# Reading mutations in a minibinder for an HxlR-type helix-turn-helix protein

The starting design is a 63-residue minibinder with three helices and an aspartate-rich loop. Its target is an HTH hxlR-type domain-containing protein from Bacillota.

Target: MAESNKKTFYCNVELSLDIIGGKWKPLIIHHIGGAGVIRYGQLKRKIPNINERVLSRQLRELEEANLIQRKIYDEVPPRVEYSLIGMGKTLVPILNELGSWGAEYNQTYQHGEVDFENEYTE

Starting binder: SSNLEDYFYYLMDQKYGNDDDDDDEDGDEIWKRAKEEFQRYIRENGAESDEEIYEAMKAFLAR

The predicted pose of the binder on its target:
Amino acid sequence: MAESNKKTFYCNVELSLDIIGGKWKPLIIHHIGGAGVIRYGQLKRKIPNINERVLSRQLRELEEANLIQRKIYDEVPPRVEYSLIGMGKTLVPILNELGSWGAEYNQTYQHGEVDFENEYTE
Amino acid sequence: SSNLEDYFYYLMDQKYGNDDDDDDEDGDEIWKRAKEEFQRYIRENGAESDEEIYEAMKAFLAR
Repeated sequence: MAESNKKTFYCNVELSLDIIGGKWKPLIIHHIGGAGVIRYGQLKRKIPNINERVLSRQLRELEEANLIQRKIYDEVPPRVEYSLIGMGKTLVPILNELGSWGAEYNQTYQHGEVDFENEYTE
Repeated sequence: SSNLEDYFYYLMDQKYGNDDDDDDEDGDEIWKRAKEEFQRYIRENGAESDEEIYEAMKAFLAR
């Protein structure tokens, strides 16, 4: 095909982590998926340890990866909303399985405590 | 207003966003100063309604 500047990966896990890896992207996808449609401030409250610059950058990267969409509505001031699209939606069951693994690990080794209050905020 | 805050951070990313990594202390300081200066700008210009603050926001970040 055409010549490419694309990175070379040595397994699909490595490829996946390049797209959605890091401290924040899986958390962001999880919470957008759980809410369906979410605004910036609502998302920030679900991930309280992230700062605004990092959150904004992570959202832009996820949009560029075609995993989320940003909708800016014609109101004054504009309403800005985020939702999963395309393959972003297919990550929901994958991340739920990751969460299930984490819960099992924690049951075995008592790594930490999980506060589920953020899972139920609208 | 929630819309104002959400849109402010969208505009901040348009103006100051880059491909820097997450632990860029210089980027954090730029955003902190810009937020503080915008709050001062609002006060000095007497913007009170959501529409006035929105117009001030666009003017401030266009500079």

Binder helix 1 lies across the target's Arg39, Tyr40 and Arg60 and reaches Pro77 and Pro78, which helix 3 also touches. The acidic loop and helix 2 face the target helix bearing Arg53 and Arg57.

All structures and outcomes here are computed, and none has been confirmed by experiment. Every mutation is in the binder, and each mutant is compared with its parent, the best design so far.

## Ser2Asp, Gly17Glu and Tyr54Ile

Problem: Is this mutant's predicted binding stronger or weaker?

Solution: Much weaker, so the parent stays. In the parent, Ser2 in helix 1 hydrogen-bonds to target Arg39, loop residue Gly17 grazes target Arg60, and Tyr54 in helix 3 rests on target Val76, Pro77 and Pro78. The mutant cannot be placed reliably, so its contacts are unknown. Losing an aromatic ring against prolines is one possible cause.

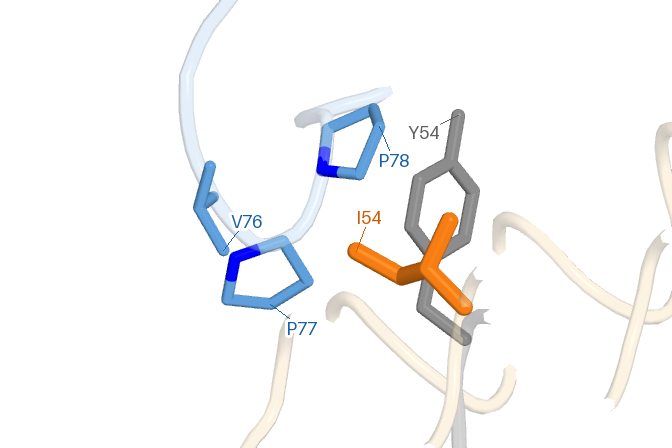
Tyr54Ile beside target Val76, Pro77 and Pro78, with the old side chain gray, the new one orange and the target's residues blue. Only one of the repeated predictions is pictured each time, with dashes for its possible hydrogen bonds; the text counts only contacts that most of the models share.

## Asn18Gly, Gly27Ala and Ala34Lys

Problem: How should this mutant compare with its parent?

Solution: It probably outperforms it and becomes the new parent. Loop position 18 binds target Arg60 through its backbone, which glycine preserves. In helix 2, Ala27 packs against target Arg53, which glycine only brushed, while position 34 stays off the target. Binder Asp19 loses its salt bridge to target Arg60. The added methyl at 27 may help, but its effect is not isolated.

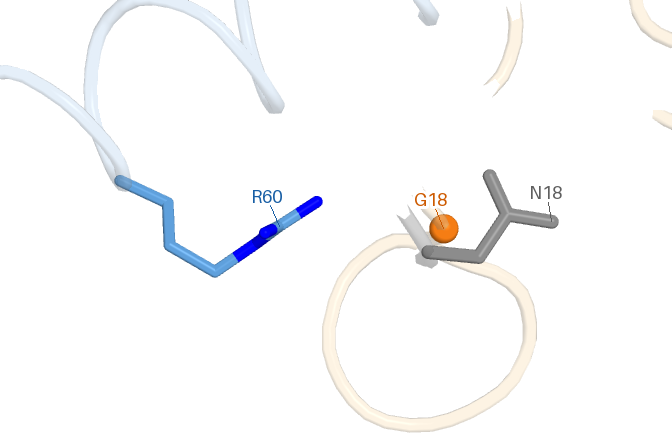
Asn18Gly beside target Arg60.

## Asp28Gln and Asp50Tyr

Problem: Your budget covers only predicted improvements. Does this mutant qualify?

Solution: No; predicted binding falls. Gln28 in helix 2 keeps the hydrogen bond to target Asn51 but replaces a salt bridge to target Arg53 with a neutral hydrogen bond and packing. In helix 3, Tyr50 loses the aspartate's contact with target Pro77. Either loss could matter.

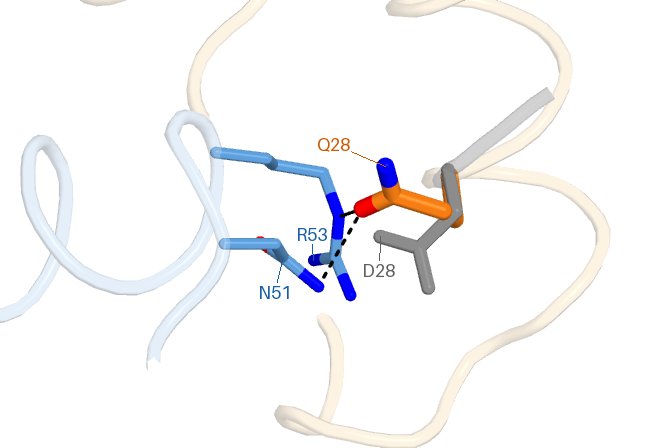
Asp28Gln with target Asn51 and Arg53.

## Tyr9His and Asp13Gln

Problem: Weaker or stronger in prediction: the binder with these helix 1 mutations?

Solution: Weaker. His9, like tyrosine, packs against target Tyr40 and Glu52. Gln13 still touches target Ser56 and Arg60 but lacks the charge for the Arg60 salt bridge. That loss may outweigh the polar contacts gained elsewhere.

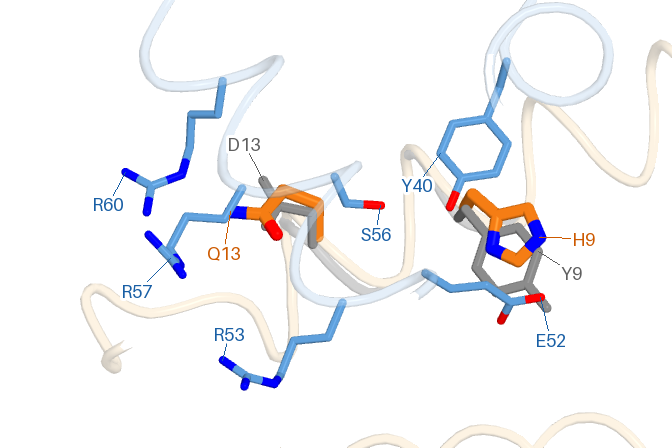
Tyr9His and Asp13Gln among target Tyr40, Glu52, Ser56 and Arg60.

## Ser1Leu and Leu4Ile

Problem: What are these mutations expected to do to binding?

Solution: They are expected to impair it. The parent's terminal Ser1 hydrogen-bonds to target Arg39 and the backbone of target Gly41, whereas leucine has no hydroxyl and only skims Arg39. Ile4 in helix 1 keeps leucine's contact with target Pro77, so the terminus is the likelier cause.

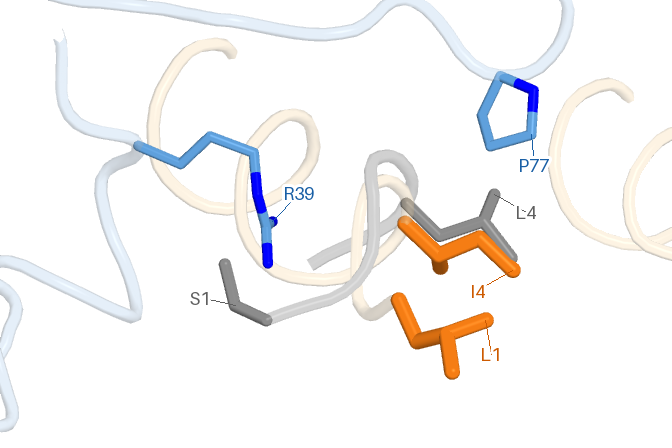
Ser1Leu and Leu4Ile near target Arg39 and Pro77, with the old binder laid onto the new pose.

## Tyr9Phe and Asp22Asn

Problem: Which word fits this mutant's modelled binding, stronger or weaker?

Solution: Weaker. Phe9 retains the packing against target Tyr40 and Glu52. The parent's loop residue Asp22 forms a salt bridge with target Arg57 and also contacts target Arg53, Val54 and Gln58, but neutral Asn22 holds none of these. Binder Asp23 picks up both arginines, apparently without making up the difference.

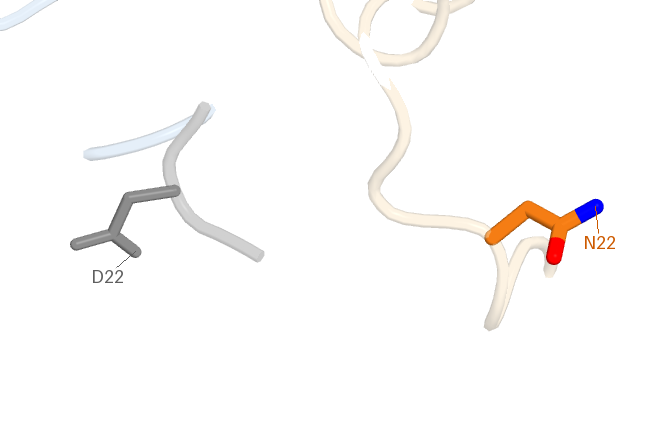
Asp22Asn, with the old binder laid onto the new pose and no target residue close enough to draw.

## Ile42Val and Leu61Phe

Problem: How is this pair likely to fare against the parent?

Solution: It probably does better, and both mutations carry forward. Neither position 42 in helix 2 nor 61 in helix 3 has lasting target contact, before or after, and binder Asn3 loses a hydrogen bond to target Pro77's backbone. Contacts do not explain the gain; altered packing within the binder might.

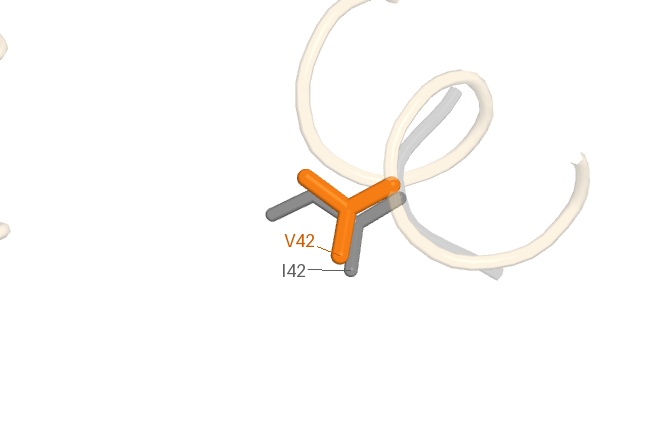
Ile42Val, with no target residue close enough to draw.

## Ser2Glu, Tyr7Met and Asp22Trp

Problem: Would this mutant earn a place in a budget reserved for predicted gains?

Solution: No; predicted binding drops. Glu2 gains a salt bridge to target Arg45, but Met7 in helix 1 keeps only target Pro78, losing Val80. Trp22 retains just the backbone bond to target Arg53, giving up the Arg57 salt bridge and other side-chain contacts. Binder Ser1 also lets go. These losses plausibly outweigh the new charge pair.

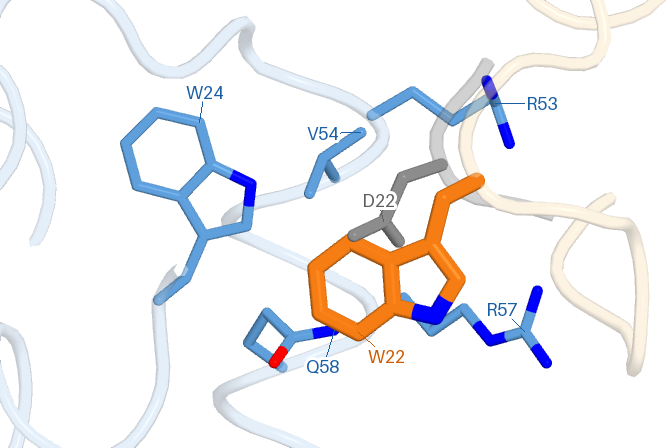
Asp22Trp among target Trp24, Arg53, Val54, Arg57 and Gln58.

## Asp28Glu and Tyr54Asn

Problem: Do these mutations make predicted binding weaker or stronger?

Solution: Weaker. Glu28 preserves the bonds to target Asn51 and Arg53. The smaller, polar Asn54 touches target Val76 and Pro77 but no longer Pro78, and binder Ser1 loses its contacts. Poorer coverage of the prolines may contribute.

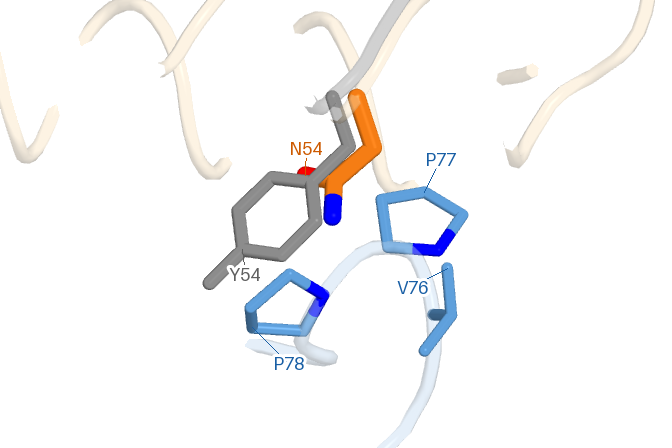
Tyr54Asn beside target Val76, Pro77 and Pro78.

## Tyr10Leu and Glu25Pro

Problem: What effect on binding is predicted here?

Solution: Binding is predicted to improve, making this the new parent. Leu10 in helix 1 packs against target Arg70 and Ile72, as tyrosine did. Position 25, at the start of helix 2, stays off the target. The contacts reveal no gain, though leucine may fit more snugly, or proline may steady the helix's first turn.

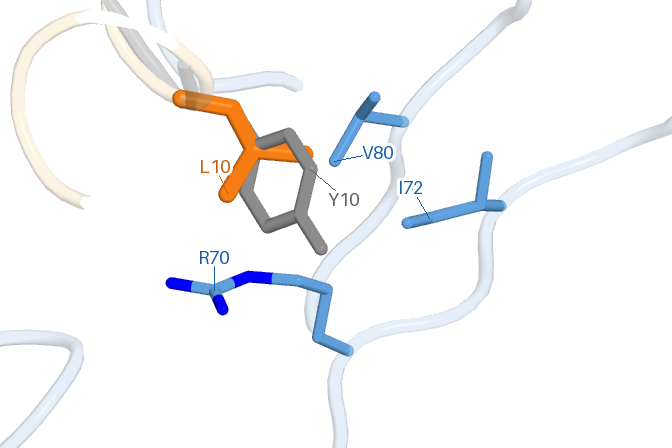
Tyr10Leu near target Arg70, Ile72 and Val80.

## Leu10Tyr and Asp13Glu

Problem: How do you expect this mutant to measure up to its parent?

Solution: It probably falls short. Restored Tyr10 meets the same target Arg70 and Ile72, and Glu13 keeps the packing and salt bridge at target Arg60. With the partners unchanged, the cause is unclear, although both side chains are larger and may fit less well.

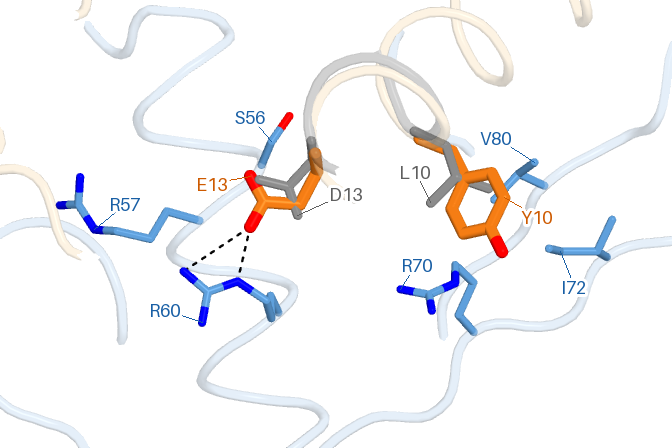
Leu10Tyr and Asp13Glu near target Ser56, Arg60, Arg70 and Ile72.

## Asp22Tyr and Tyr54Phe

Problem: If only predicted improvements get funded, does this one qualify?

Solution: It does not; modelled binding declines. Tyr22 packs against target Arg57 and hydrogen-bonds to target Gln58 and Glu61, but forfeits the Arg57 salt bridge and Val54 contact. Phe54 keeps tyrosine's partners. As with asparagine and tryptophan, removing the charge at 22 is a plausible cost.

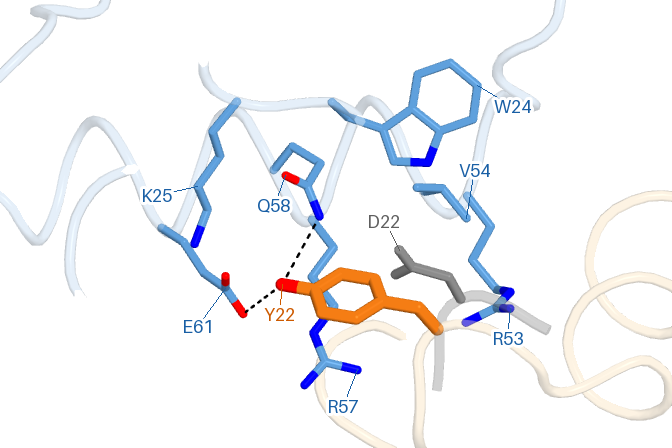
Asp22Tyr near target Arg53, Val54, Arg57, Gln58 and Glu61.

## Asp6Tyr, Asp24Ser and Asp28Glu

Problem: Weaker or stronger: what is the prediction for this trio?

Solution: Far weaker. Tyr6 in helix 1 packs against target Tyr40 and Gly41 but loses aspartate's salt bridge to Arg39 and hydrogen bond to the Gly41 backbone. Loop position 24 remains peripheral, and Glu28 keeps its polar bonds. Binder Trp31 also slips off target Glu52 and Ser56. Position 6 is the leading suspect, though it is not tested alone.

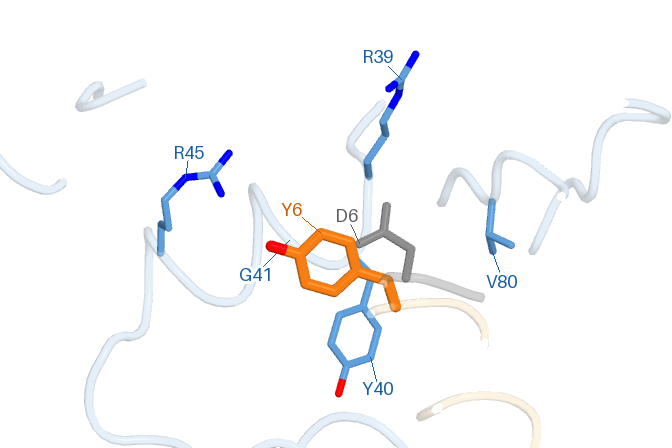
Asp6Tyr beside target Arg39, Tyr40 and Gly41.

## Ser2Glu and Asp20Tyr

Problem: How should these mutations change computed binding?

Solution: They weaken it. Glu2 turns a glancing contact with target Arg39 into a salt bridge. In the loop, Tyr20 keeps the backbone bond to target Arg57 but loses the salt bridge to target Arg53. The loop's charge pair may be worth more than one near the terminus.

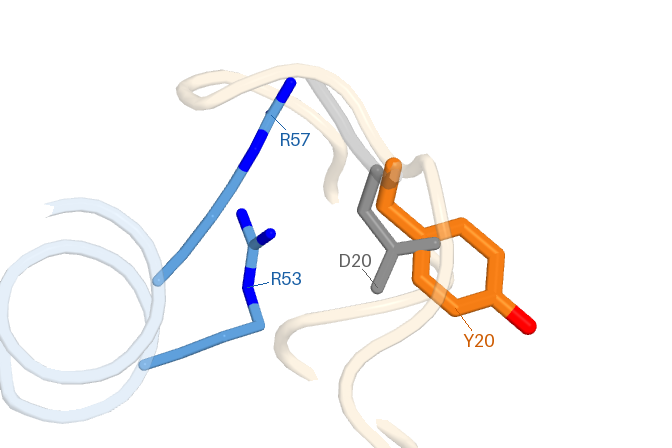
Asp20Tyr beside target Arg53 and Arg57.

## Asp13Asn and Asp24Trp

Problem: Would you call this mutant's predicted binding stronger or weaker?

Solution: Much weaker. No dependable pose emerges, so new contacts cannot be read. Asn13 removes the charge that pairs with target Arg60, while Trp24 adds bulk where aspartate only grazed target Arg53. Either could be disruptive.

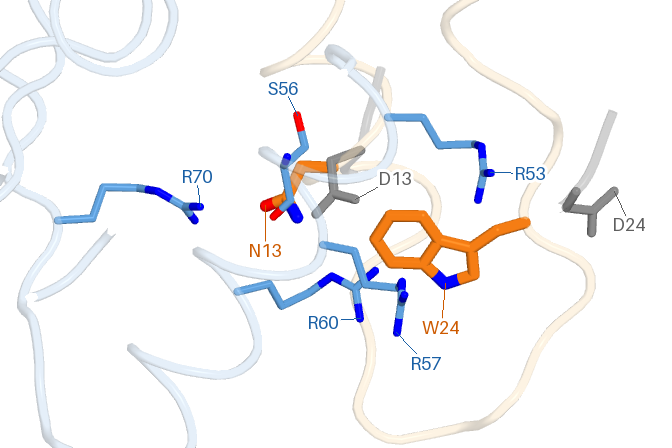
Asp13Asn and Asp24Trp near target Arg53, Ser56, Arg57 and Arg60, with the mutant laid onto the parent's pose.

## Asp28Pro and Glu51His

Problem: Where is this mutant expected to stand relative to its parent?

Solution: Probably far below it. Pro28 loses the bonds to target Asn51 and Arg53, and binder loop residues Gly18 and Asp22 lose backbone hydrogen bonds to the target. His51 in helix 3 settles against target Val76, which glutamate hardly reached. Proline may both remove an anchor and distort helix 2.

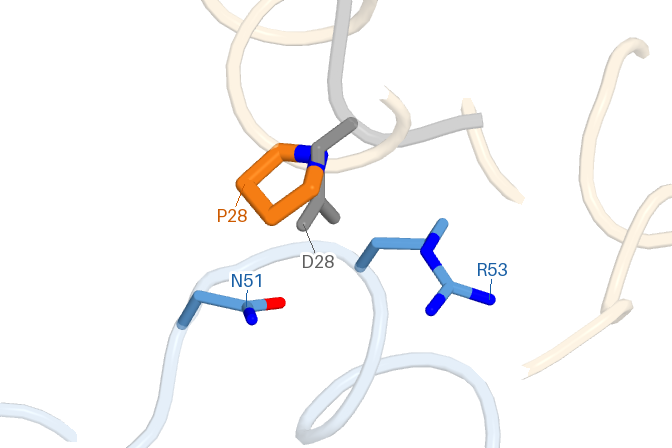
Asp28Pro with target Asn51 and Arg53.

## What this target wants

The best design carries Tyr10Leu, Asn18Gly, Glu25Pro, Gly27Ala, Ala34Lys, Ile42Val and Leu61Phe. It is predicted to bind far better than the start, with a confidently modelled interface.

Final binder: SSNLEDYFYLLMDQKYGGDDDDDDPDADEIWKRKKEEFQRYVRENGAESDEEIYEAMKAFFAR

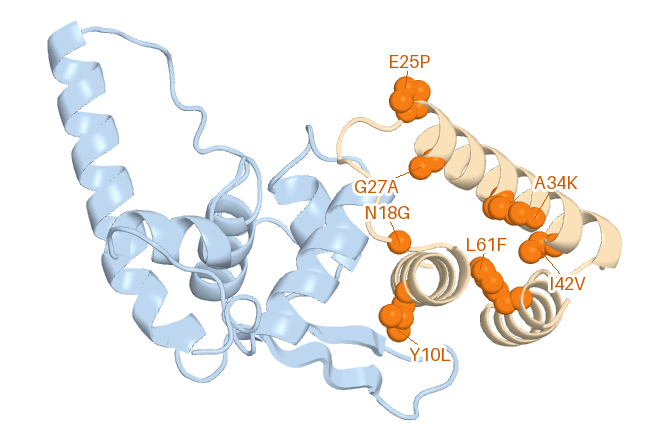
The final complex, with the target pale blue, the binder pale orange and side chains that differ from the start as orange spheres.

The predictions favor aspartates facing the target's arginines: binder Asp6 with Arg39, Asp13 with Arg60, Asp20 and Asp28 with Arg53, and Asp22 with Arg57. Every mutant altering one of these fares worse, even with glutamate at 13 or 28, although other mutations always come along.

Around these charges, the favored design provides close packing. Binder Tyr7 and Tyr54 cover the target's proline loop, Tyr9 meets target Tyr40, Leu10 meets target Arg70 and Ile72, and Ala27 and Trp31 lie against target Arg53.

The predictions argue against neutral or bulky replacements for the anchoring aspartates, proline at 28, and smaller side chains at 54. They favor keeping the charged network intact while making modest changes around it.